# Mutations in a minibinder against an RHS repeat domain-containing protein

The target is a bacterial RHS repeat domain-containing protein: QYDELNRLTQLSDGQNTLSFSYDKVGRLTEQRQWQMNDSGFANSQVISYQYDKNGNRTKLTLPNKDEIRYLYYGSGYLSAIKYNDSLITEISRDKLHQEISRSQGALTSQFKHDALGRLTQQLATLESASKSATTNEHIVRRNYQYDRVGNLTEIEDLRT

The starting binder is: MINLLSILNFIYKIKNPEDKKEVAEELAEKQVDYEEEYFVKARKDPKLRKEVQEEILDLSVLIYILTN

All structures and outcomes are computed rather than measured, with each effect derived by comparing predicted interfaces.

## Round 1: phenylalanine 39 to lysine

In the starting design, the initial reference, binder Phe39 in helix 2 rests against target Phe111, His113 and Leu119. Swapping in lysine is predicted to strengthen binding, and this variant becomes the reference. Lys39 still touches Phe111 and Leu119 and adds a salt bridge to target Glu99, despite the target's positive Arg102 nearby. Its hydrocarbon stem probably substitutes for the ring while its tip pairs with the acid.

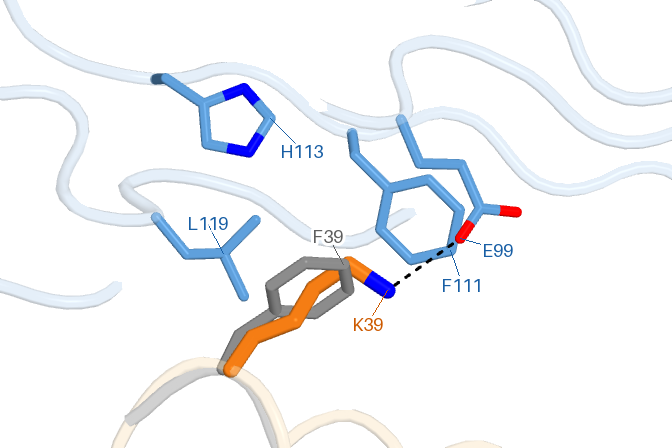
Phenylalanine 39 (gray) to lysine (orange), with target Glu99, Phe111, His113 and Leu119 (blue). Throughout, dashed lines are the polar contacts of just the one model drawn; a bond that most other predictions lack is treated as absent in the text.

## Round 2: glutamate 36 to phenylalanine

Binder Glu36, in helix 2, forms a salt bridge with target Arg142 and a hydrogen bond with Tyr144. Phenylalanine makes little difference to predicted binding, so the reference stands. The ring lies against target Tyr144 and Leu152, which binder Val40 no longer touches. New packing may simply offset the lost interactions.

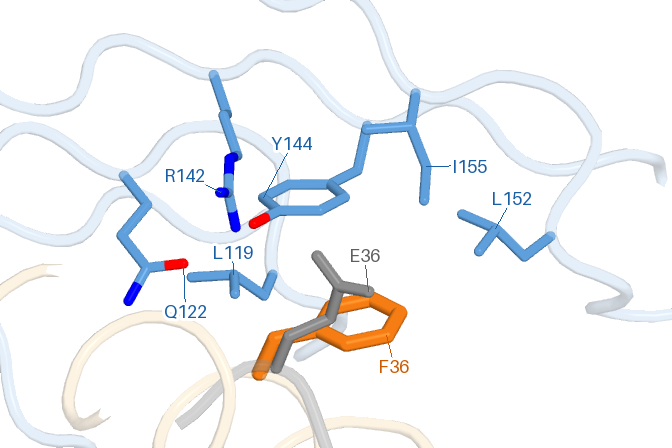
Glutamate 36 to phenylalanine, with target Arg142, Tyr144 and Leu152.

## Round 3: glutamate 35 to aspartate

Binder Glu35, in helix 2, pairs with target Arg102 and touches Phe111, close to the like-charged Glu99. The complex bearing aspartate is predicted to be tighter, and the mutation joins the reference. Asp35 keeps the same partners, so its own contacts do not explain the gain. The shorter side chain may let the helix settle differently, since binder Glu25 and Glu29 gain contacts with target His138, and binder Ala28 with target Leu126.

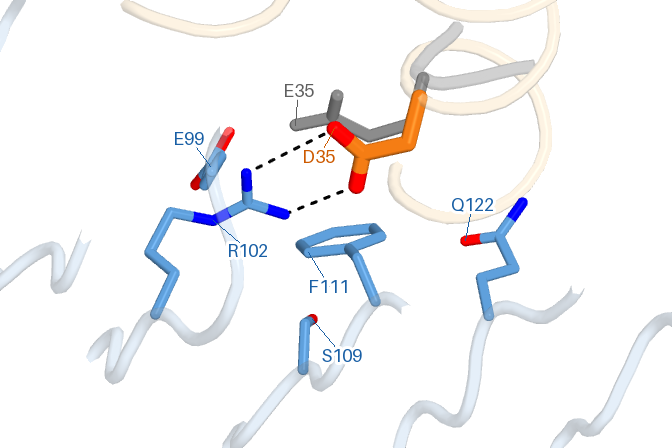
Glutamate 35 to aspartate, with target Glu99, Arg102 and Phe111.

## Round 4: leucine 8 to tyrosine

Binder Leu8, in helix 1, only grazes target Ile47 and Leu62. Introducing tyrosine is expected to leave a weaker binder, and leucine stays. The ring reaches target Leu62 and Pro63, but binder Met1 and Ile2 lose their hold on target Gln31 and Phe20. The extra bulk may displace the binder's amino terminus.

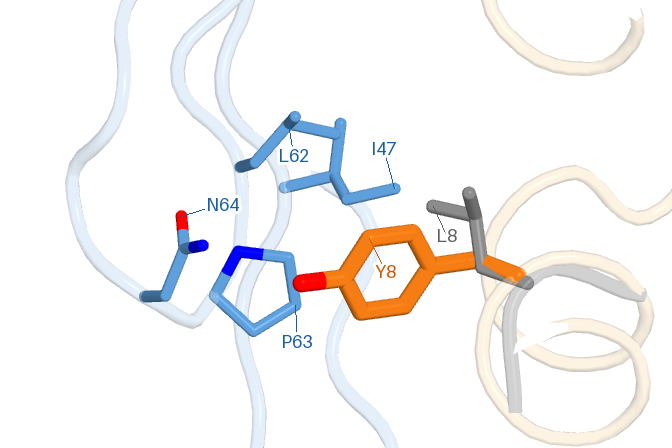
Leucine 8 to tyrosine, with target Ile47, Leu62 and Pro63.

## Round 5: leucine 57 to glutamate

Binder Leu57, in helix 3, lies against target Arg57 and Tyr70. Glutamate makes predicted binding worse and is not kept. It forms a salt bridge with target Arg57 and a hydrogen bond with Tyr72, but binder Glu54 loses its own bridge to that arginine. One ion pair thus replaces another, probably at the cost of putting a charge where a nonpolar group fits better.

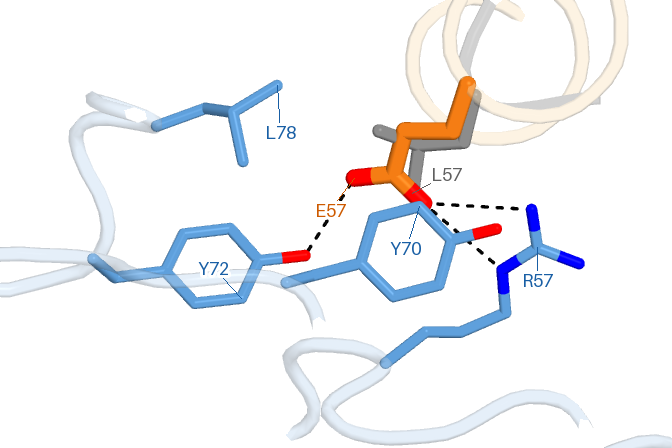
Leucine 57 to glutamate, with target Arg57, Tyr70 and Tyr72.

## Round 6: lysine 39 to isoleucine

Binder Lys39 pairs with target Glu99 while touching Phe111 and Leu119. With isoleucine, the modelled complex is far looser than the reference, so lysine remains. Ile39 keeps both hydrophobic contacts but cannot form the salt bridge, and helix 2 loses contacts with target Leu126 and His138. Hydrophobic packing alone appears a poor substitute for the charge.

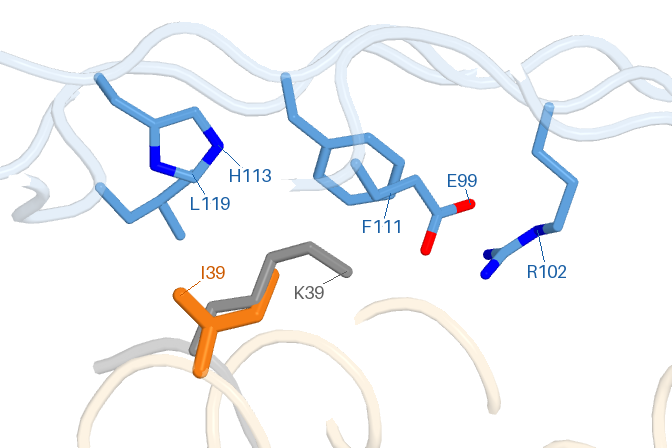
Lysine 39 to isoleucine, with target Glu99, Phe111 and Leu119.

## Round 7: tyrosine 12 to phenylalanine, alanine 28 to valine, leucine 57 to asparagine, isoleucine 65 to valine

Binder Tyr12 brushes target Leu62 and Tyr83, while Ala28 meets target Leu107 and Leu126. In helix 3, Leu57 contacts target Arg57 and Tyr70, and Ile65 target Tyr83. Together the mutations are predicted to give a far weaker binder, and none is kept.

Phe12 has no stable partner, Val28 loses Leu126, Asn57 trades the arginine for target Ile81, and Val65 scarcely reaches Tyr83. Thinner packing is a plausible cause, though no single mutation can be blamed.

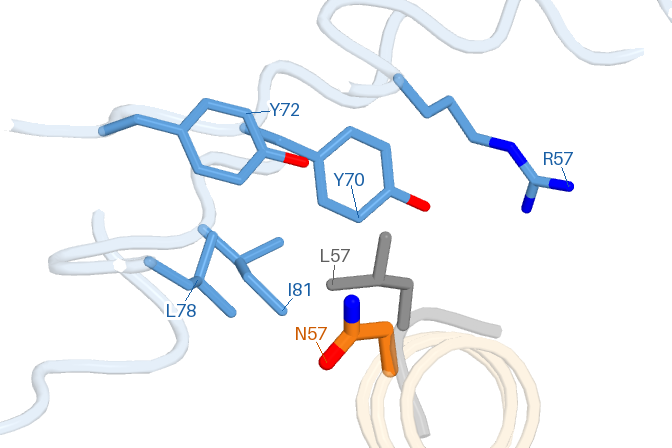
Leucine 57 to asparagine, with target Arg57, Tyr70 and Ile81.

## Round 8: tyrosine 38 to alanine, lysine 39 to tyrosine, lysine 44 to aspartate, glutamate 54 to glutamine

Binder Tyr38 and Lys44 make no lasting target contact, whereas Lys39 and Glu54 pair with target Glu99 and Arg57, respectively. This set worsens computed binding and is dropped. Tyr39 keeps the hydrophobic contacts but offers Glu99 only a hydrogen bond, Gln54 hardly meets the arginine, and the other two remain unengaged. Losing the salt bridges probably contributes.

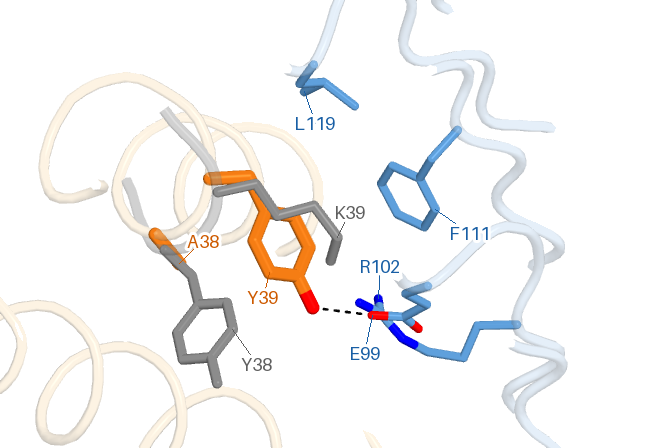
Lysine 39 to tyrosine and tyrosine 38 to alanine, with target Glu99, Phe111 and Leu119.

## Round 9: asparagine 3 to aspartate

Binder Asn3, in the amino-terminal loop, lightly touches target Gln31. The complex bearing aspartate is predicted to be looser, leaving the reference unchanged. Asp3 only skims target Leu18 and Gln31, and binder Met1 and Ile2 lose contacts. That loss also accompanies distant mutations, so the cause is unclear.

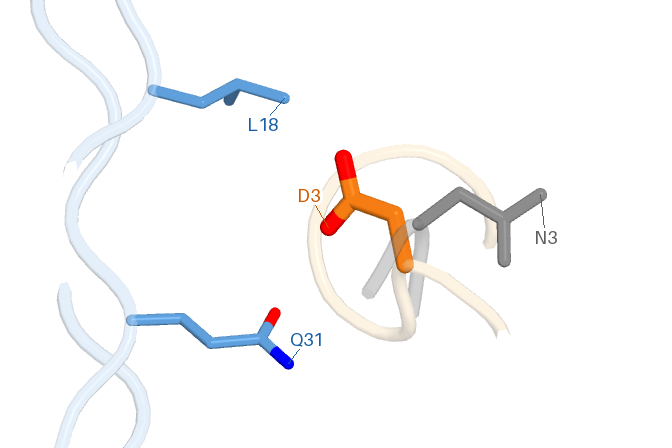
Asparagine 3 to aspartate, with target Leu18 and Gln31.

## Round 10: asparagine 3 to glutamine, glutamate 29 to glutamine, glutamate 36 to arginine, glutamate 54 to phenylalanine

Binder Asn3 grazes target Gln31, while the three glutamates pair with target Arg159, Arg142 and Arg57, respectively. Swapping in all four residues is expected to weaken binding, and none is retained.

Gln3 lacks a steady partner, Gln29 hydrogen-bonds to the backbone of target Ile139, and Phe54 leans on target Tyr51 and Arg57. Arg36 meets target Tyr144 and Ile155 but brings a positive charge near Arg142. Repulsion and lost ion pairs probably outweigh the new contacts.

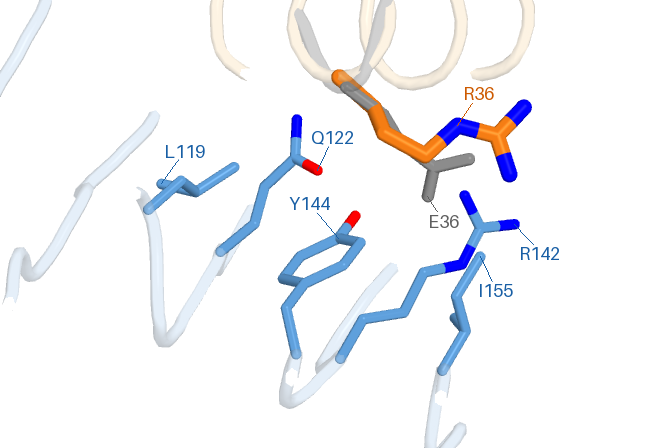
Glutamate 36 to arginine, with target Arg142, Tyr144 and Ile155.

## Round 11: asparagine 3 to tyrosine, glutamate 25 to alanine, arginine 43 to tyrosine, valine 61 to alanine

Binder Asn3 brushes target Gln31, Glu25 contacts target Leu126 and His138, and Val61 target Ile68. In the loop after helix 2, Arg43 touches target Arg118 and hydrogen-bonds to the Leu116 backbone. These mutations make modelled binding worse and are set aside. Tyr3 finds target Leu11, but Tyr43 disengages and both alanines make only faint contact, suggesting that more is removed than gained.

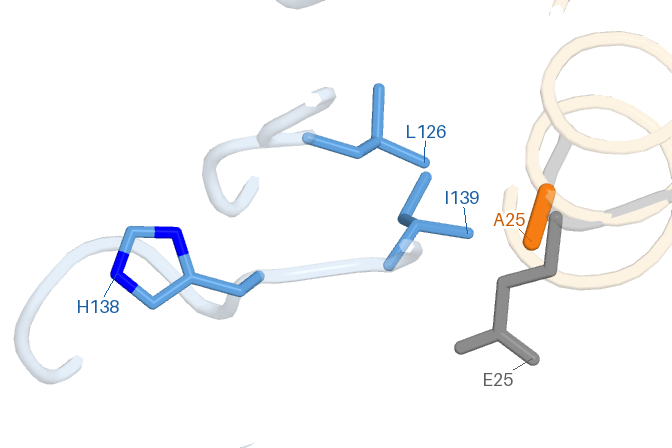
Glutamate 25 to alanine, with target Leu126, His138 and Ile139.

## Round 12: tyrosine 64 to tryptophan

Binder Tyr64, in helix 3, sits against target Tyr83 and Ile88. With tryptophan, the predicted complex is about as tight as the reference, which stands. Trp64 keeps both partners and adds target Gly105, while binder Ile65 loses Tyr83. These changes may cancel.

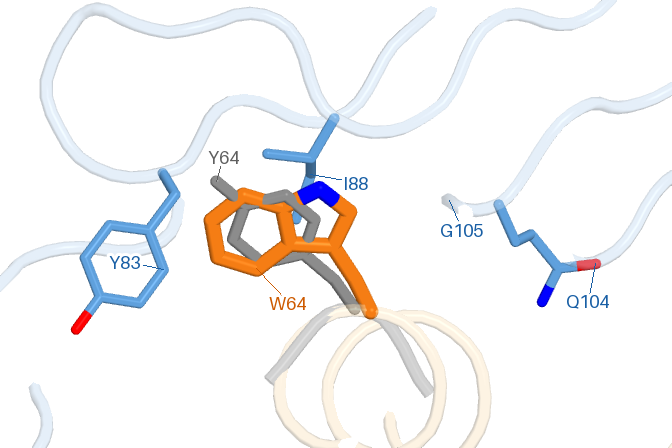
Tyrosine 64 to tryptophan, with target Tyr83, Ile88 and Gly105.

## Round 13: tyrosine 64 to phenylalanine

This mutation removes the hydroxyl from the same binder ring beside target Tyr83 and Ile88. It is expected to leave a roughly equally good binder and is not adopted. Phe64 retains both contacts, suggesting that the ring does the work.

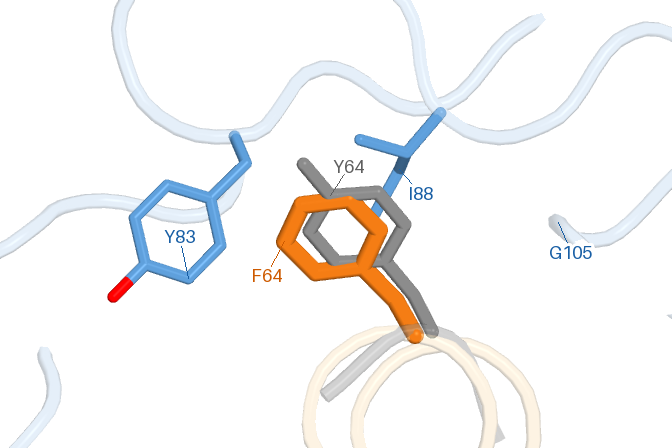
Tyrosine 64 to phenylalanine, with target Tyr83 and Ile88.

## Round 14: alanine 28 to leucine, glutamate 54 to serine, serine 60 to isoleucine, isoleucine 63 to arginine

Binder Ala28 touches target Leu107 and Leu126. In helix 3, Glu54 pairs with target Arg57, Ser60 hydrogen-bonds to target Gln104, and Ile63 contacts target Gln104 and Leu107. The combination improves predicted binding, and all four mutations enter the reference.

Leu28 spans target Leu107 and Ile139, and Ile60 nestles against target Ile81, Arg102 and Gln104, while Ser54 and Arg63 make only glancing contact. Binder Arg43 adds a hydrogen bond to the backbone of target Gly117. Fuller nonpolar packing at 28 and 60 may outweigh the losses, but no mutation is tested alone.

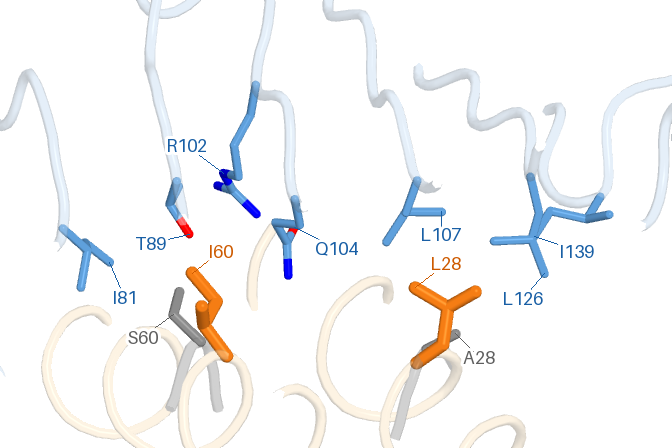
Serine 60 to isoleucine and alanine 28 to leucine, with target Ile81, Arg102, Gln104, Leu107 and Ile139.

## Round 15: leucine 5 to valine, isoleucine 56 to glutamate, aspartate 58 to tryptophan, tyrosine 64 to lysine

Binder Leu5, in helix 1, lies across target Gln31, Arg32, Gln33 and Ile47. In helix 3, Ile56 skims target Arg102, Asp58 pairs with target Arg57, and Tyr64 meets target Tyr83 and Ile88. The mutated complex is predicted to be far looser, and the reference stays. The variant cannot be placed reliably on the target, so its contacts are unknown. Losing packing and a salt bridge together may be responsible.

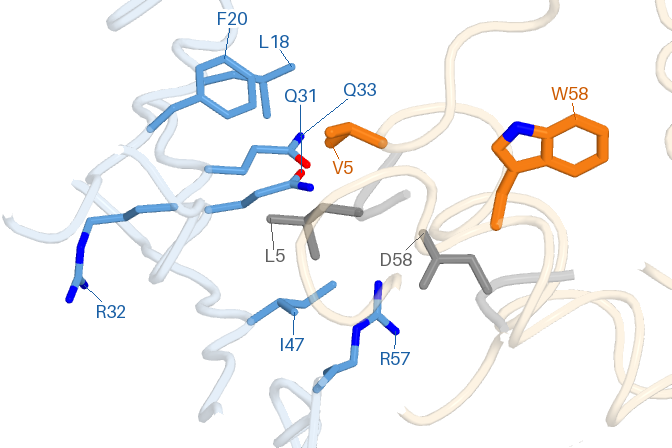
Leucine 5 to valine and aspartate 58 to tryptophan, overlaid on the reference pose, with target Gln31, Gln33, Ile47 and Arg57.

## Round 16: methionine 1 to glutamine, leucine 8 to valine, valine 32 to methionine, leucine 57 to aspartate

The binder's Met1 backbone hydrogen-bonds to target Gln31, and Leu8 now touches target Pro63. Val32 contacts target Gln122, Val140 and Arg142, and Leu57 target Arg57 and Tyr70. Introducing this set is predicted to weaken binding, so it is discarded.

Gln1 and Val8 preserve their contacts, and Met32 extends to target Leu107, Ala124 and Ile139, but Asp57 hardly engages. As in round 5, an acid at 57 may be costly, though its effect is not isolated here.

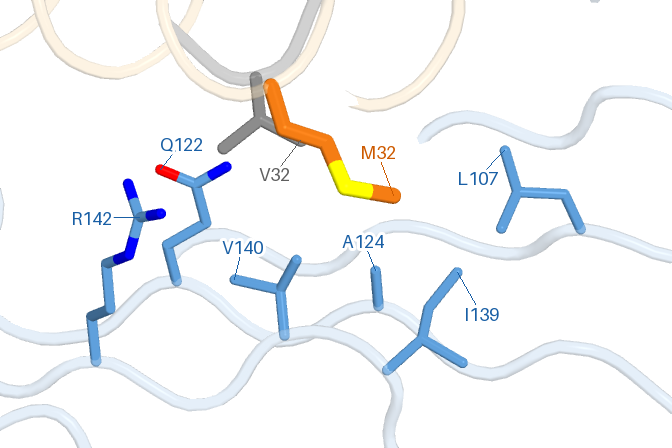
Valine 32 to methionine, with target Leu107, Ala124, Ile139 and Val140.

## Round 17: aspartate 35 to asparagine, arginine 43 to glutamate, isoleucine 56 to glutamate, isoleucine 60 to leucine

Binder Asp35 pairs with target Arg102, which binder Ile56 grazes. Arg43 holds the target loop from Leu116 to Arg118, and Ile60 contacts target Ile81, Arg102 and Gln104. These mutations make computed binding far worse and are not kept.

Glu56 takes over the salt bridge that Asn35 cannot form, Glu43 releases the loop, and Leu60 loses Gln104. Binder Lys39 also leaves target Phe111. The relocated ion pair apparently cannot compensate.

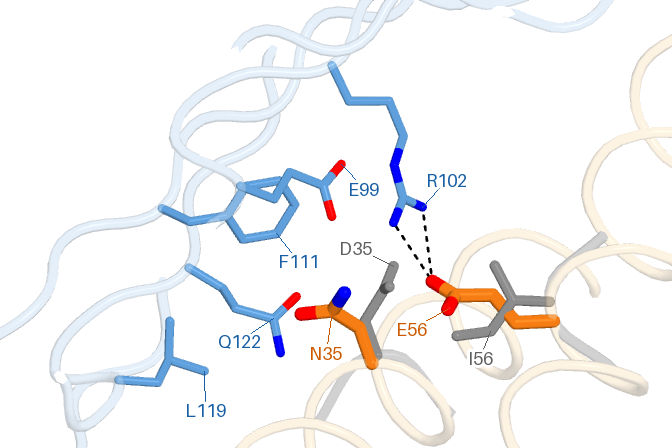
Aspartate 35 to asparagine and isoleucine 56 to glutamate, with target Glu99, Arg102 and Phe111.

## The final design and what the target favors

The best design comes from round 14 and is predicted to bind far better than the start. It carries alanine 28 to leucine, glutamate 35 to aspartate, phenylalanine 39 to lysine, glutamate 54 to serine, serine 60 to isoleucine and isoleucine 63 to arginine.

Its sequence is: MINLLSILNFIYKIKNPEDKKEVAEELLEKQVDYDEEYKVKARKDPKLRKEVQSEILDLIVLRYILTN

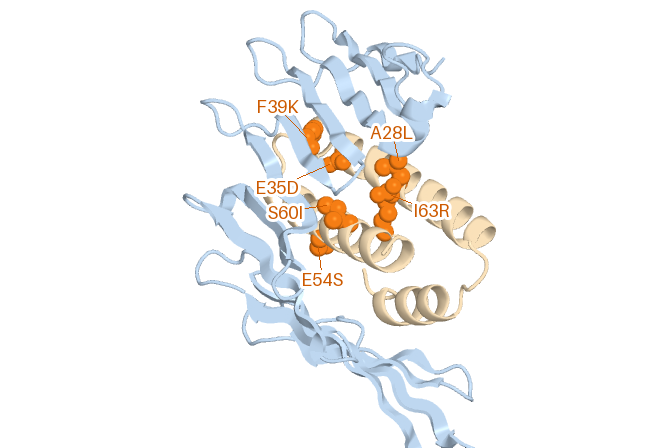
The final complex, with the target pale blue, the binder pale orange and side chains that differ from the start as orange spheres.

The predictions favor matched charges along binder helix 2. Single mutations support lysine at 39, facing target Glu99, and aspartate at 35, facing target Arg102. Acids at 33 and 36 meet target Arg142, although 36 also tolerates phenylalanine.

Elsewhere they favor nonpolar packing: leucine at 57 against target Tyr70, an aromatic ring at 64 against target Tyr83 and Ile88, and, on evidence from combined mutations only, leucine at 28 and isoleucine at 60. Binder Leu5, Val32, Arg43, Asp58 and Val61 also carry the modelled interface, though none is tested alone.

The predictions argue against uncharged residues at 39, polar or acidic ones at 57, tyrosine at 8, aspartate at 3, and combinations that reverse the charge at 36 or 43 or remove several salt bridges at once.